# Fitting a nanobody to a helix-turn-helix surface

The site on this helix-turn-helix protein from Sphingobacteriaceae posed a mixed chemical problem: a binder had to cover a patch of alanines and leucines while accommodating the charged and polar groups around it. Every structure here was computed, and every gain, loss or neutral result was an estimate rather than a measurement.

Target sequence: MPVLMKNNLISDWLEEHGDPAIDKLVKHNLAIANRIADILSRKNITPTNLVKTMGKQRSEISKWLSGTHSFSTKTITDIECALGEDIIMPNSP

Starting nanobody: QVQLQESGGGLVMTGGSLRLSCAVSGRTILIKVIAWFRQAPGKEREFVSGMRWSDGSTYSADSVKDRFTISRDKTKNTVYLQMNSLKPEDTAVYYCAAALVVPRSYSPNDDWYVYWGQGTQVTVSS

Co-folded model of the target and the binder:
């Protein structure tokens, strides 16, 4: 069913299913967080130690790990530099 | 987005048994791991036992692995901690916690757990 057919149908669908763009955003944020988690584990670095190294508050850990933090390209780059590994990259052949 | 509610705590004699329950609700499809932690007065919170949500595989701390068993009832979205052969050193507040992100190498570090229940007291008397 197209989401844009009628106002009542759109409202009913959103109440029943939630906003799919927000759901996808949370999943993307969690995918980035999972990538970071794998790197941290391999390097024996805790999330707490990472945020300390970056001069950020411990509350950022909760946002990263719940999917409520929208990672900016700047933040991703800062983490990549701190860890010495890429989180997002164009695919390498 | 995930809510956790513990129950089943109480007073029990040394050598006794208790079963703790953790009711899990909300966006449960996002959960990677459910785990039990405990905190005794004046001590740091410590990992007790955890279960990977996808396949039910478990891991328990060495101090409890022969006495405590984590399990799940998929029909009720409930996770249990069966505690047998209880000792006074098991006295603590027990917390159910959920992680939505964990490294592929499972880690008991509580930094990974973002949703926590309110806790249930377990007291083991001698």
């Amino acid at each position: 069913m197209p989401v844009l057919m009628k106002n009542n149908l759109i409202s009913d669908w959103l109440e029943e299913h939630g906003d799919p763009a927000i759901d996808k955003l949370v999943k993307h944020n969690l995918a980035i967080a999972n990538r970071i988690a794998d790197i941290l584990s391999r390097k024996n670095i805790t999330p707490t130690n990472l945020v300390k190294t970056m001069g950020k508050q411990r509350s950022e850990i909760s946002k990263w790990l719940s999917g409520t933090h929208s990672f900016s390209t700047k933040t991703i780059t800062d983490i990549e530099c701190a860890l010495g590994e890429d989180i997002i990259m164009p695919n390498s052949p | 987005q995930v809510q956790l509610q513990e129950s089943g705590g109480g007073l029990v004699m040394t050598g006794g048994s208790l079963r703790l329950s953790c009711a899990v609700s909300g966006r449960t499809i996002l959960i990677k791991v459910i785990a039990w932690f405990r905190q005794a007065p004046g001590k740091e919170r410590e990992f007790v036992s955890g279960m990977r949500w996808s396949d039910g595989s478990t891991y328990s701390a060495d101090s409890v692995k022969d006495r405590f068993t984590i399990s799940r009832d998929k029909t009720k979205n409930t996770v249990y901690l069966q505690m047998n052969s209880l000792k006074p050193e098991d006295t603590a507040v027990y917390y159910c916690a959920a992680a939505l992100v964990v490294p592929r190498s499972y880690s008991p570090n509580d930094d990974w757990y973002v949703y926590w229940g309110q806790g249930t007291q377990v007291t083991v008397s001698s």

Residues are numbered sequentially along each chain, without an antibody scheme. At the start, the nanobody's CDR3 loop supplied most contacts, while Arg27 in CDR1 formed a salt bridge with target Asp23. Each variant carried replacements in the binder and was compared with the baseline, the best design up to that point.

## The CDR1 edge

I29F enlarged a CDR1 isoleucine that had no stable contact with the target. The modelled interface was essentially unchanged. Phe29 lay against target Lys27, but this contact apparently added little, and the starting design remained the baseline.

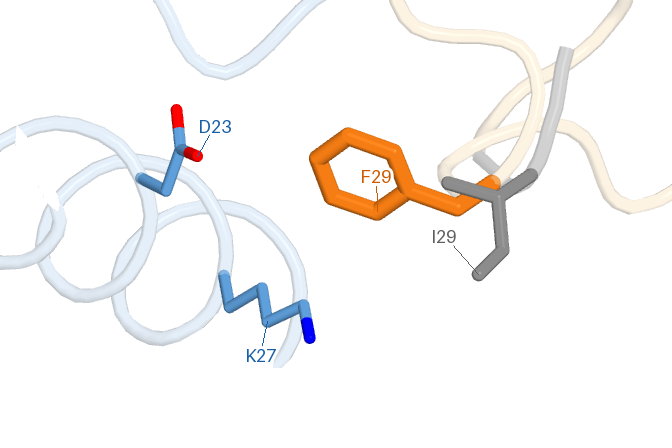
I29F is shown near target Asp23 and Lys27, with the old side chain gray, the new one orange and target residues blue. Dashes in these pictures mark polar contacts in a single prediction; the text follows the consensus of the predictions, so the two can differ.

## CDR3 along the target helices

V101N+P103L+D111L altered three CDR3 contacts. Val101 had rested on target Ala33, Asn34 and Leu65, and Pro103 on target Ala37 and Ser41, while Asp111 had touched target Pro47 and hydrogen-bonded to Thr48. The modelled interface deteriorated sharply. No reliable binding arrangement emerged, and a polar amide on the nonpolar patch was only one possible cause.

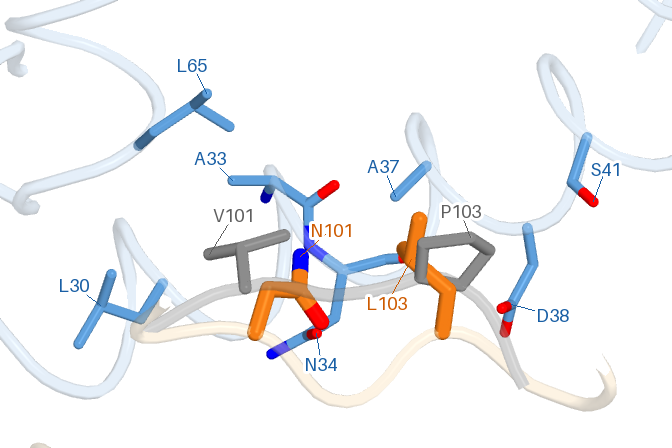
V101N and P103L are overlaid on the earlier pose near target Ala33, Ala37, Ser41 and Leu65.

P103K alone exchanged the proline lying against target Ala37 and Ser41 for lysine. This made the modelled interface deteriorate and left the binder's placement uncertain. Proline restricts the backbone, so a flexible, charged residue may have held the loop less well.

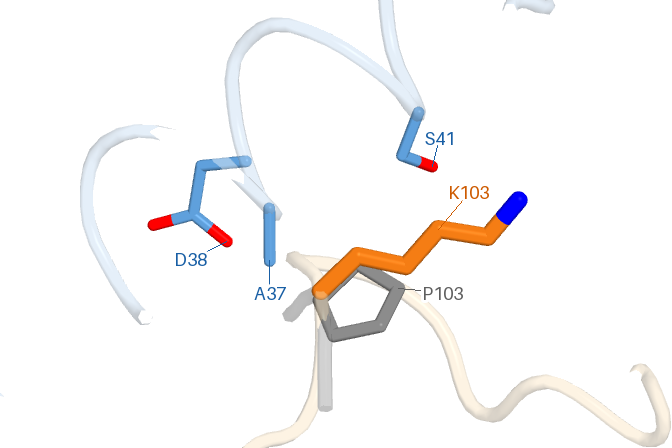
P103K is overlaid on the earlier pose beside target Ala37, Asp38 and Ser41.

Next in CDR3, R104H replaced an arginine that met target Asp38 through packing, a salt bridge and a backbone hydrogen bond. The modelled interface held about level, and the replacement was not kept. His104 leaned on target Ser41, and binder Trp112 reached target Leu40. Either the salt bridge contributed little or the new packing offset its loss.

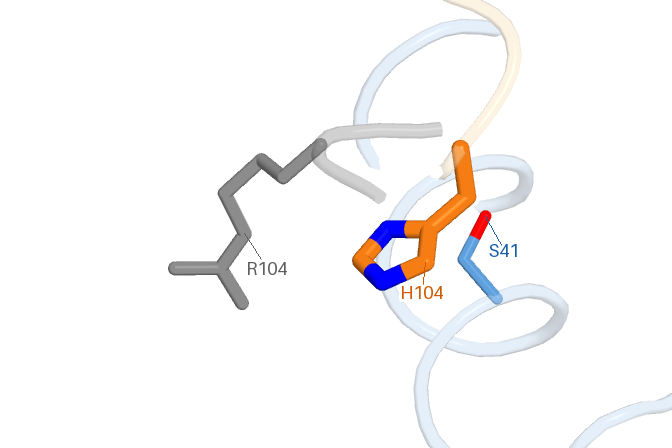
R104H appears beside target Ser41, with the old binder overlaid on the new pose.

## Contacts across CDR1 and CDR3

In I29F+V102D+D111E, Ile29 had lacked a steady partner, Val102 had grazed target Asn34, Ala37 and Asp38, and Asp111 had engaged target Pro47 and Thr48. The modelled interface improved, and this variant became the baseline.

Phe29 met target Lys27, Asp102 made a backbone hydrogen bond to target Asn34, and Glu111 made only faint contacts. Binder Leu30 also reached target Val26, and binder Leu100 gained a backbone bond to Asn34, although Pro103 lost its packing and Arg104 its backbone bond. Both loops may have settled differently, but this comparison could not single out one replacement.

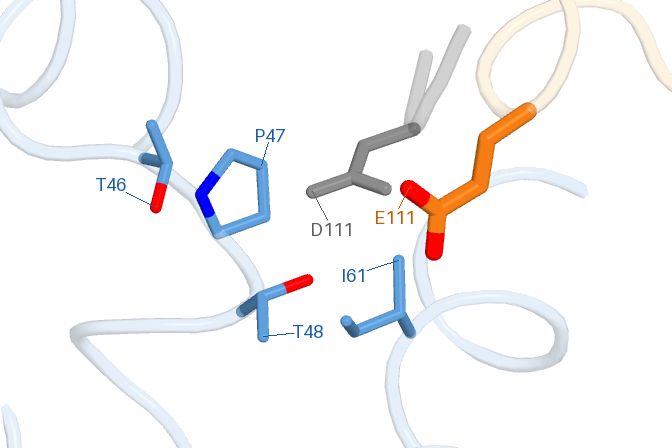
D111E is shown with target Thr46, Pro47, Thr48 and Ile61.

R27N+K32Q+W112I replaced the arginine paired with target Asp23, a CDR1 lysine that brushed target Asn34, and the CDR3 tryptophan covering target Ala37, Pro47 and Leu65. A large deterioration of the modelled interface followed, with no dependable pose. Losing the charge pair, the broad ring or both could have been responsible.

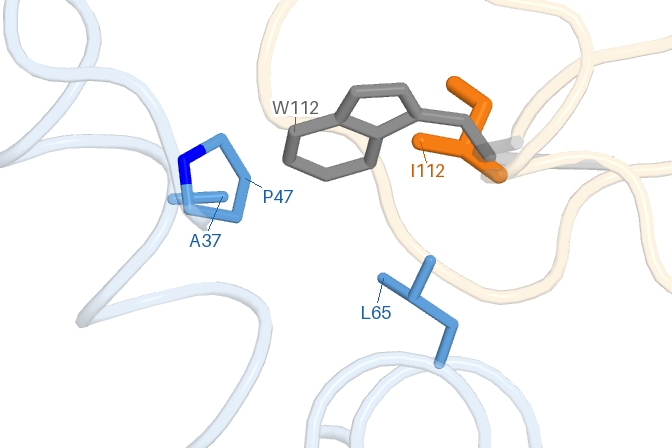
W112I is overlaid on the earlier pose among target Ala37, Pro47 and Leu65.

## The nonpolar patch and its rim

L100R+Y106I+V114Y lay entirely in CDR3. Leu100 had contacted target Leu30, Asn34 and Ser66, Tyr106 had touched target Thr46 and bonded to the Ile45 backbone, and Val114 had covered target Leu65 and Ser66. The modelled interface deteriorated severely, and the binder could not be placed with confidence. Arginine and tyrosine may have crowded a surface suited to smaller aliphatic groups.

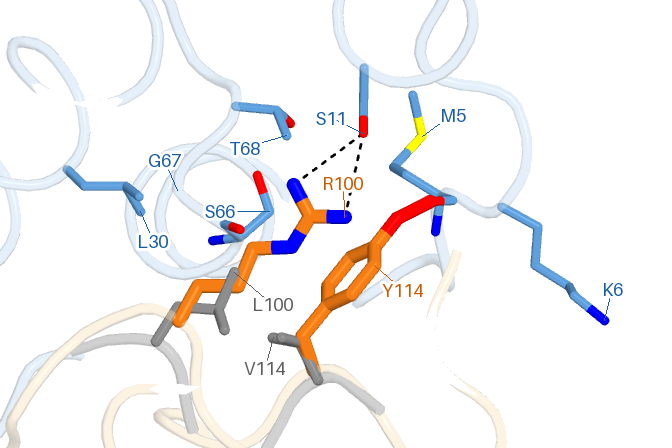
L100R and V114Y are shown with target residues including Leu30, Ser66, Gly67 and Thr68.

V101S+D102V+E111D put serine in place of the valine on target Ala33, Asn34 and Leu65. It also reverted Asp102, bonded to target Asn34, and Glu111, loosely near target Thr48. The result was a deterioration of the modelled interface. The binder adopted a different pose, with Ser101 on target Ala37, Val102 backbone-bonded to target Ser41, and Asp111 against target Thr46 and Thr48. Val101 may have helped fix the loop's position along the helix.

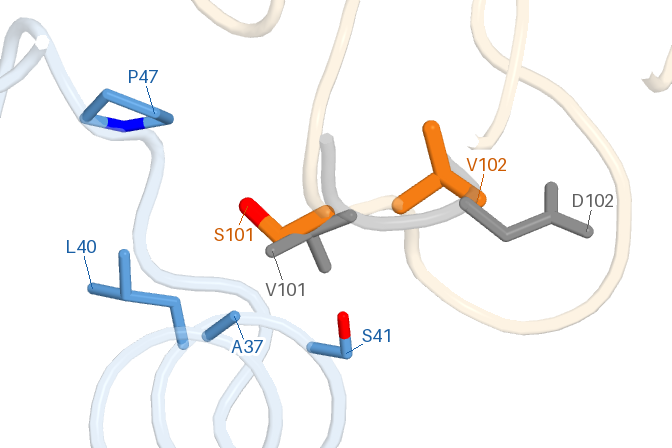
V101S and D102V appear near target Ala37, Leu40, Ser41 and Pro47, with the old binder overlaid on the new pose.

S105E added a charge where a CDR3 serine had skimmed target Ser41. The modelled interface was neither better nor worse, so the baseline stood. Glu105 remained just as peripheral, which probably explained the tolerance. Elsewhere, gains such as binder Val101 meeting target Ala37 accompanied losses that included the salt bridge to target Asp38.

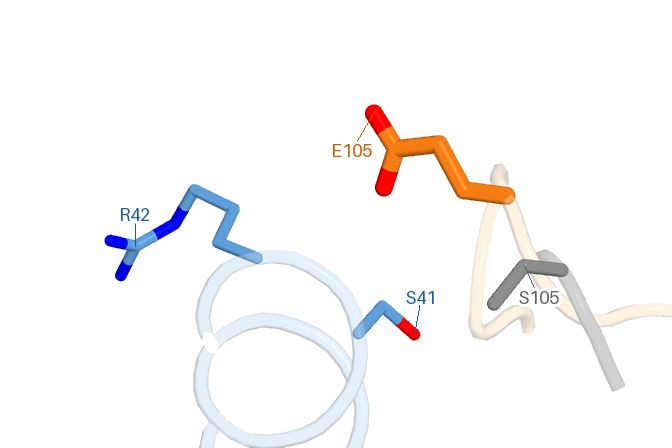
S105E is shown beside target Ser41 and Arg42.

V101D+R104H+Y106T changed the valine over target Ala33 and Leu65, the arginine paired with target Asp38, and the tyrosine beside target Ile45 and Thr46. Here the modelled interface deteriorated greatly, leaving no trustworthy pose. Because R104H had been tolerated earlier, suspicion fell on the other two, especially Asp101: burying a carboxylate strips away its water without necessarily supplying a partner.

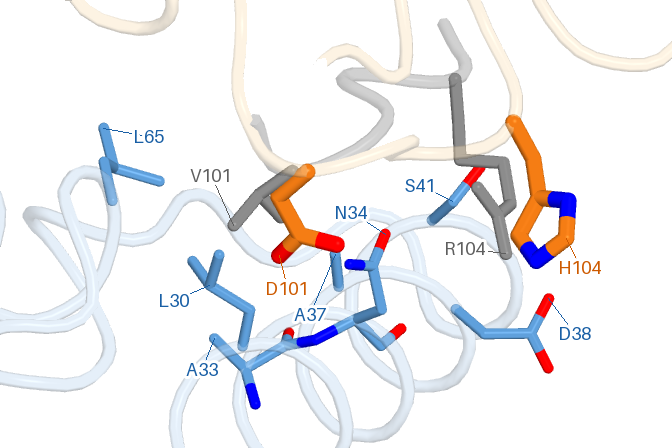
V101D and R104H are overlaid on the earlier pose near target Ala33, Asp38, Ser41 and Leu65.

K32Y+L100V+V101D replaced the lysine at the edge of target Asn34 and the adjacent CDR3 residues covering target Leu30, Ala33, Leu65 and Ser66. The modelled interface again deteriorated steeply, and its geometry was uncertain. Asp101 was a shared suspect, although shortening Leu100 or adding a ring in CDR1 could also have mattered.

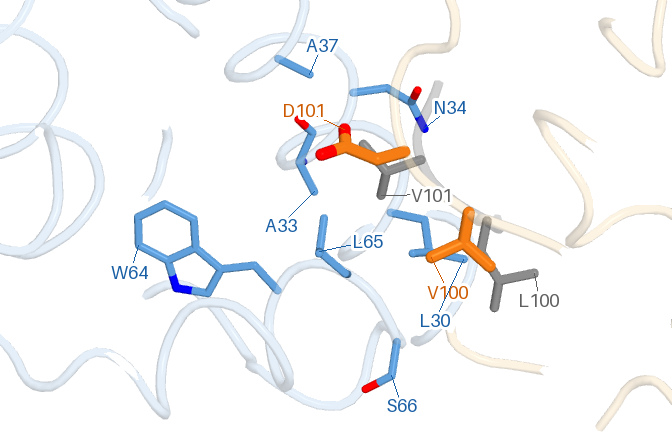
V101D and L100V are overlaid on the earlier pose near target Leu30, Ala33, Leu65 and Ser66.

## Around target Thr48 and Asn34

E111Y introduced a ring where glutamate had lightly touched target Thr48, Ile61 and Leu65. The modelled interface deteriorated. Tyr111 hydrogen-bonded to target Thr48 and Arg58 and lay against the latter, while binder Leu100 lost its backbone bond to target Asn34. These contacts did not readily explain the result, though an acidic side chain may have suited the neighborhood better.

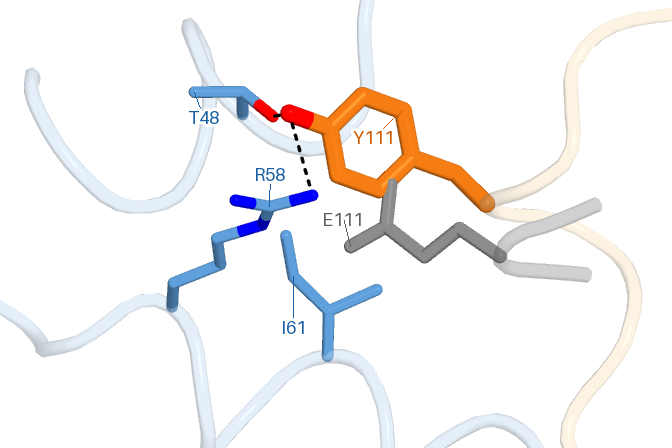
E111Y is shown with target Thr48, Arg58 and Ile61.

D102V on its own reverted the aspartate whose backbone bonded to target Asn34. The modelled interface stayed much the same, and the baseline kept Asp102. Valine made the same bond, as a backbone interaction allows. The earlier improvement therefore probably owed more to Glu111, alone or together with Phe29, than to this side chain.

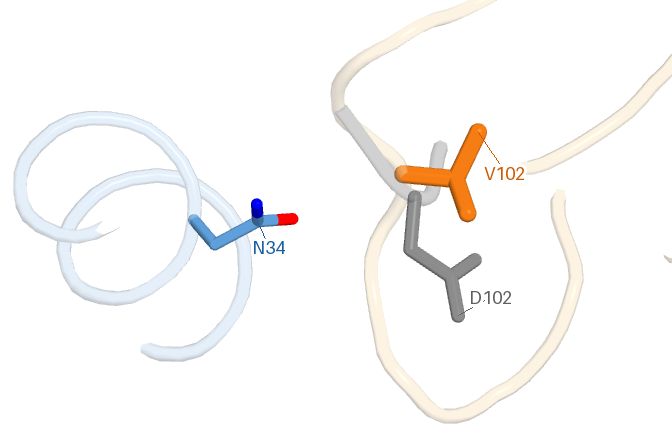
D102V is shown beside target Asn34.

K32L+L100S+W112V changed the lysine near target Asn34, the leucine on target Leu30 and Ser66, and the tryptophan spanning target Ala37, Pro47 and Leu65. The deterioration of the modelled interface was large, and no convincing pose remained. Shrinking two packing residues at once probably left too much of the nonpolar patch uncovered.

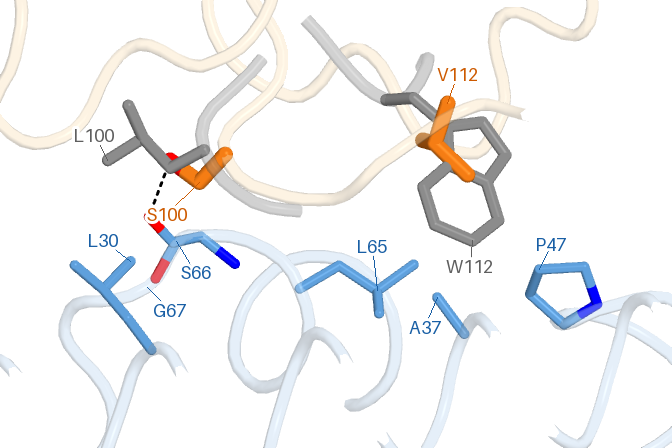
L100S and W112V are shown with target residues including Leu30, Ala37, Pro47 and Leu65.

## The base of CDR1 and the later part of CDR3

V33I added a carbon to a CDR1 residue with no persistent target contact. The modelled interface improved, and Ile33 joined the baseline. It made no steady contact either, but binder Pro103, Glu111 and Trp112 gained packing against target Ala37, Pro47 and Leu40, respectively. Binder Leu100 and Tyr106 lost hydrogen bonds, and Arg104 left target Ser41. The effect was presumably indirect, perhaps through altered support for CDR3.

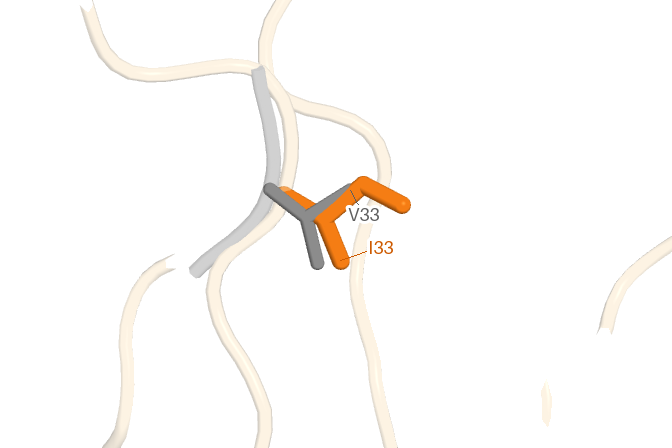
V33I is shown with no target residue close enough to draw.

Y106G+P108S+W112Y replaced two CDR3 residues that by then had no stable target partners, along with the tryptophan on target Ala37, Leu40, Pro47 and Leu65. With these replacements the modelled interface improved, and all three were kept. Gly106 formed a backbone hydrogen bond to target Ser41, Ser108 had no steady contact, and Tyr112 retained the ring's partners except Leu40. Glycine may have let the backbone approach the helix while tyrosine preserved aromatic coverage, but their contributions were not separated.

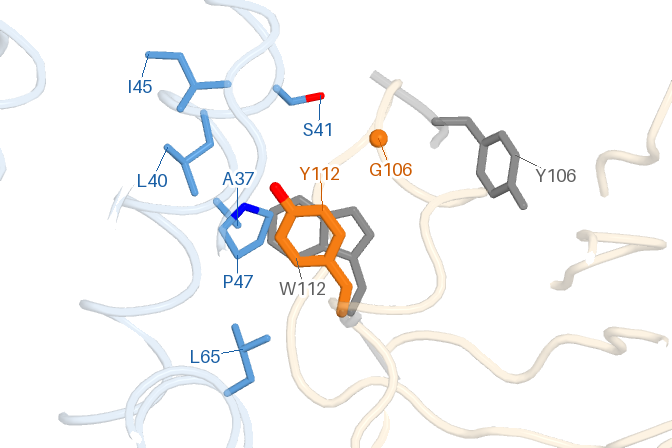
W112Y and Y106G are shown with target residues including Ala37, Ser41, Pro47 and Leu65.

## The whole interface

The best design was I29F+V33I+V102D+Y106G+P108S+D111E+W112Y. Its modelled interface was greatly improved over the start and was predicted with confidence.

Final nanobody: QVQLQESGGGLVMTGGSLRLSCAVSGRTFLIKIIAWFRQAPGKEREFVSGMRWSDGSTYSADSVKDRFTISRDKTKNTVYLQMNSLKPEDTAVYYCAAALVDPRSGSSNDEYYVYWGQGTQVTVSS

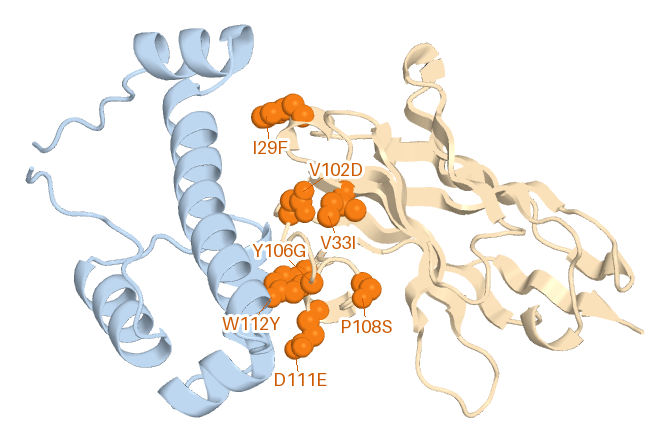
The final complex shows the target in pale blue, the binder in pale orange and side chains that differ from the start as orange spheres.

The predictions favored a nonpolar CDR3 center: binder Leu100 on target Leu30 and Ser66, Val101 on target Ala33 and Leu65, Val114 on target Leu65 and Ser66, and an aromatic ring at 112 over target Ala37, Pro47 and Leu65. Around it, they favored backbone hydrogen bonds from binder positions 102, 103 and 106 to target Asn34 and Ser41, and an acidic residue at 111 facing target Thr48. In CDR1, Arg27, Phe29 and Leu30 met target Asp23, Lys27 and Val26, while binder Ile33 appeared to help indirectly.

Binder positions 102, 104 and 105 tolerated the single replacements tried. The predictions disfavored lysine in place of Pro103 and tyrosine at 111. On the less direct evidence of combined replacements, they also argued against polar or charged side chains at 100 and 101, and against trading the ring at 112 for a smaller aliphatic group.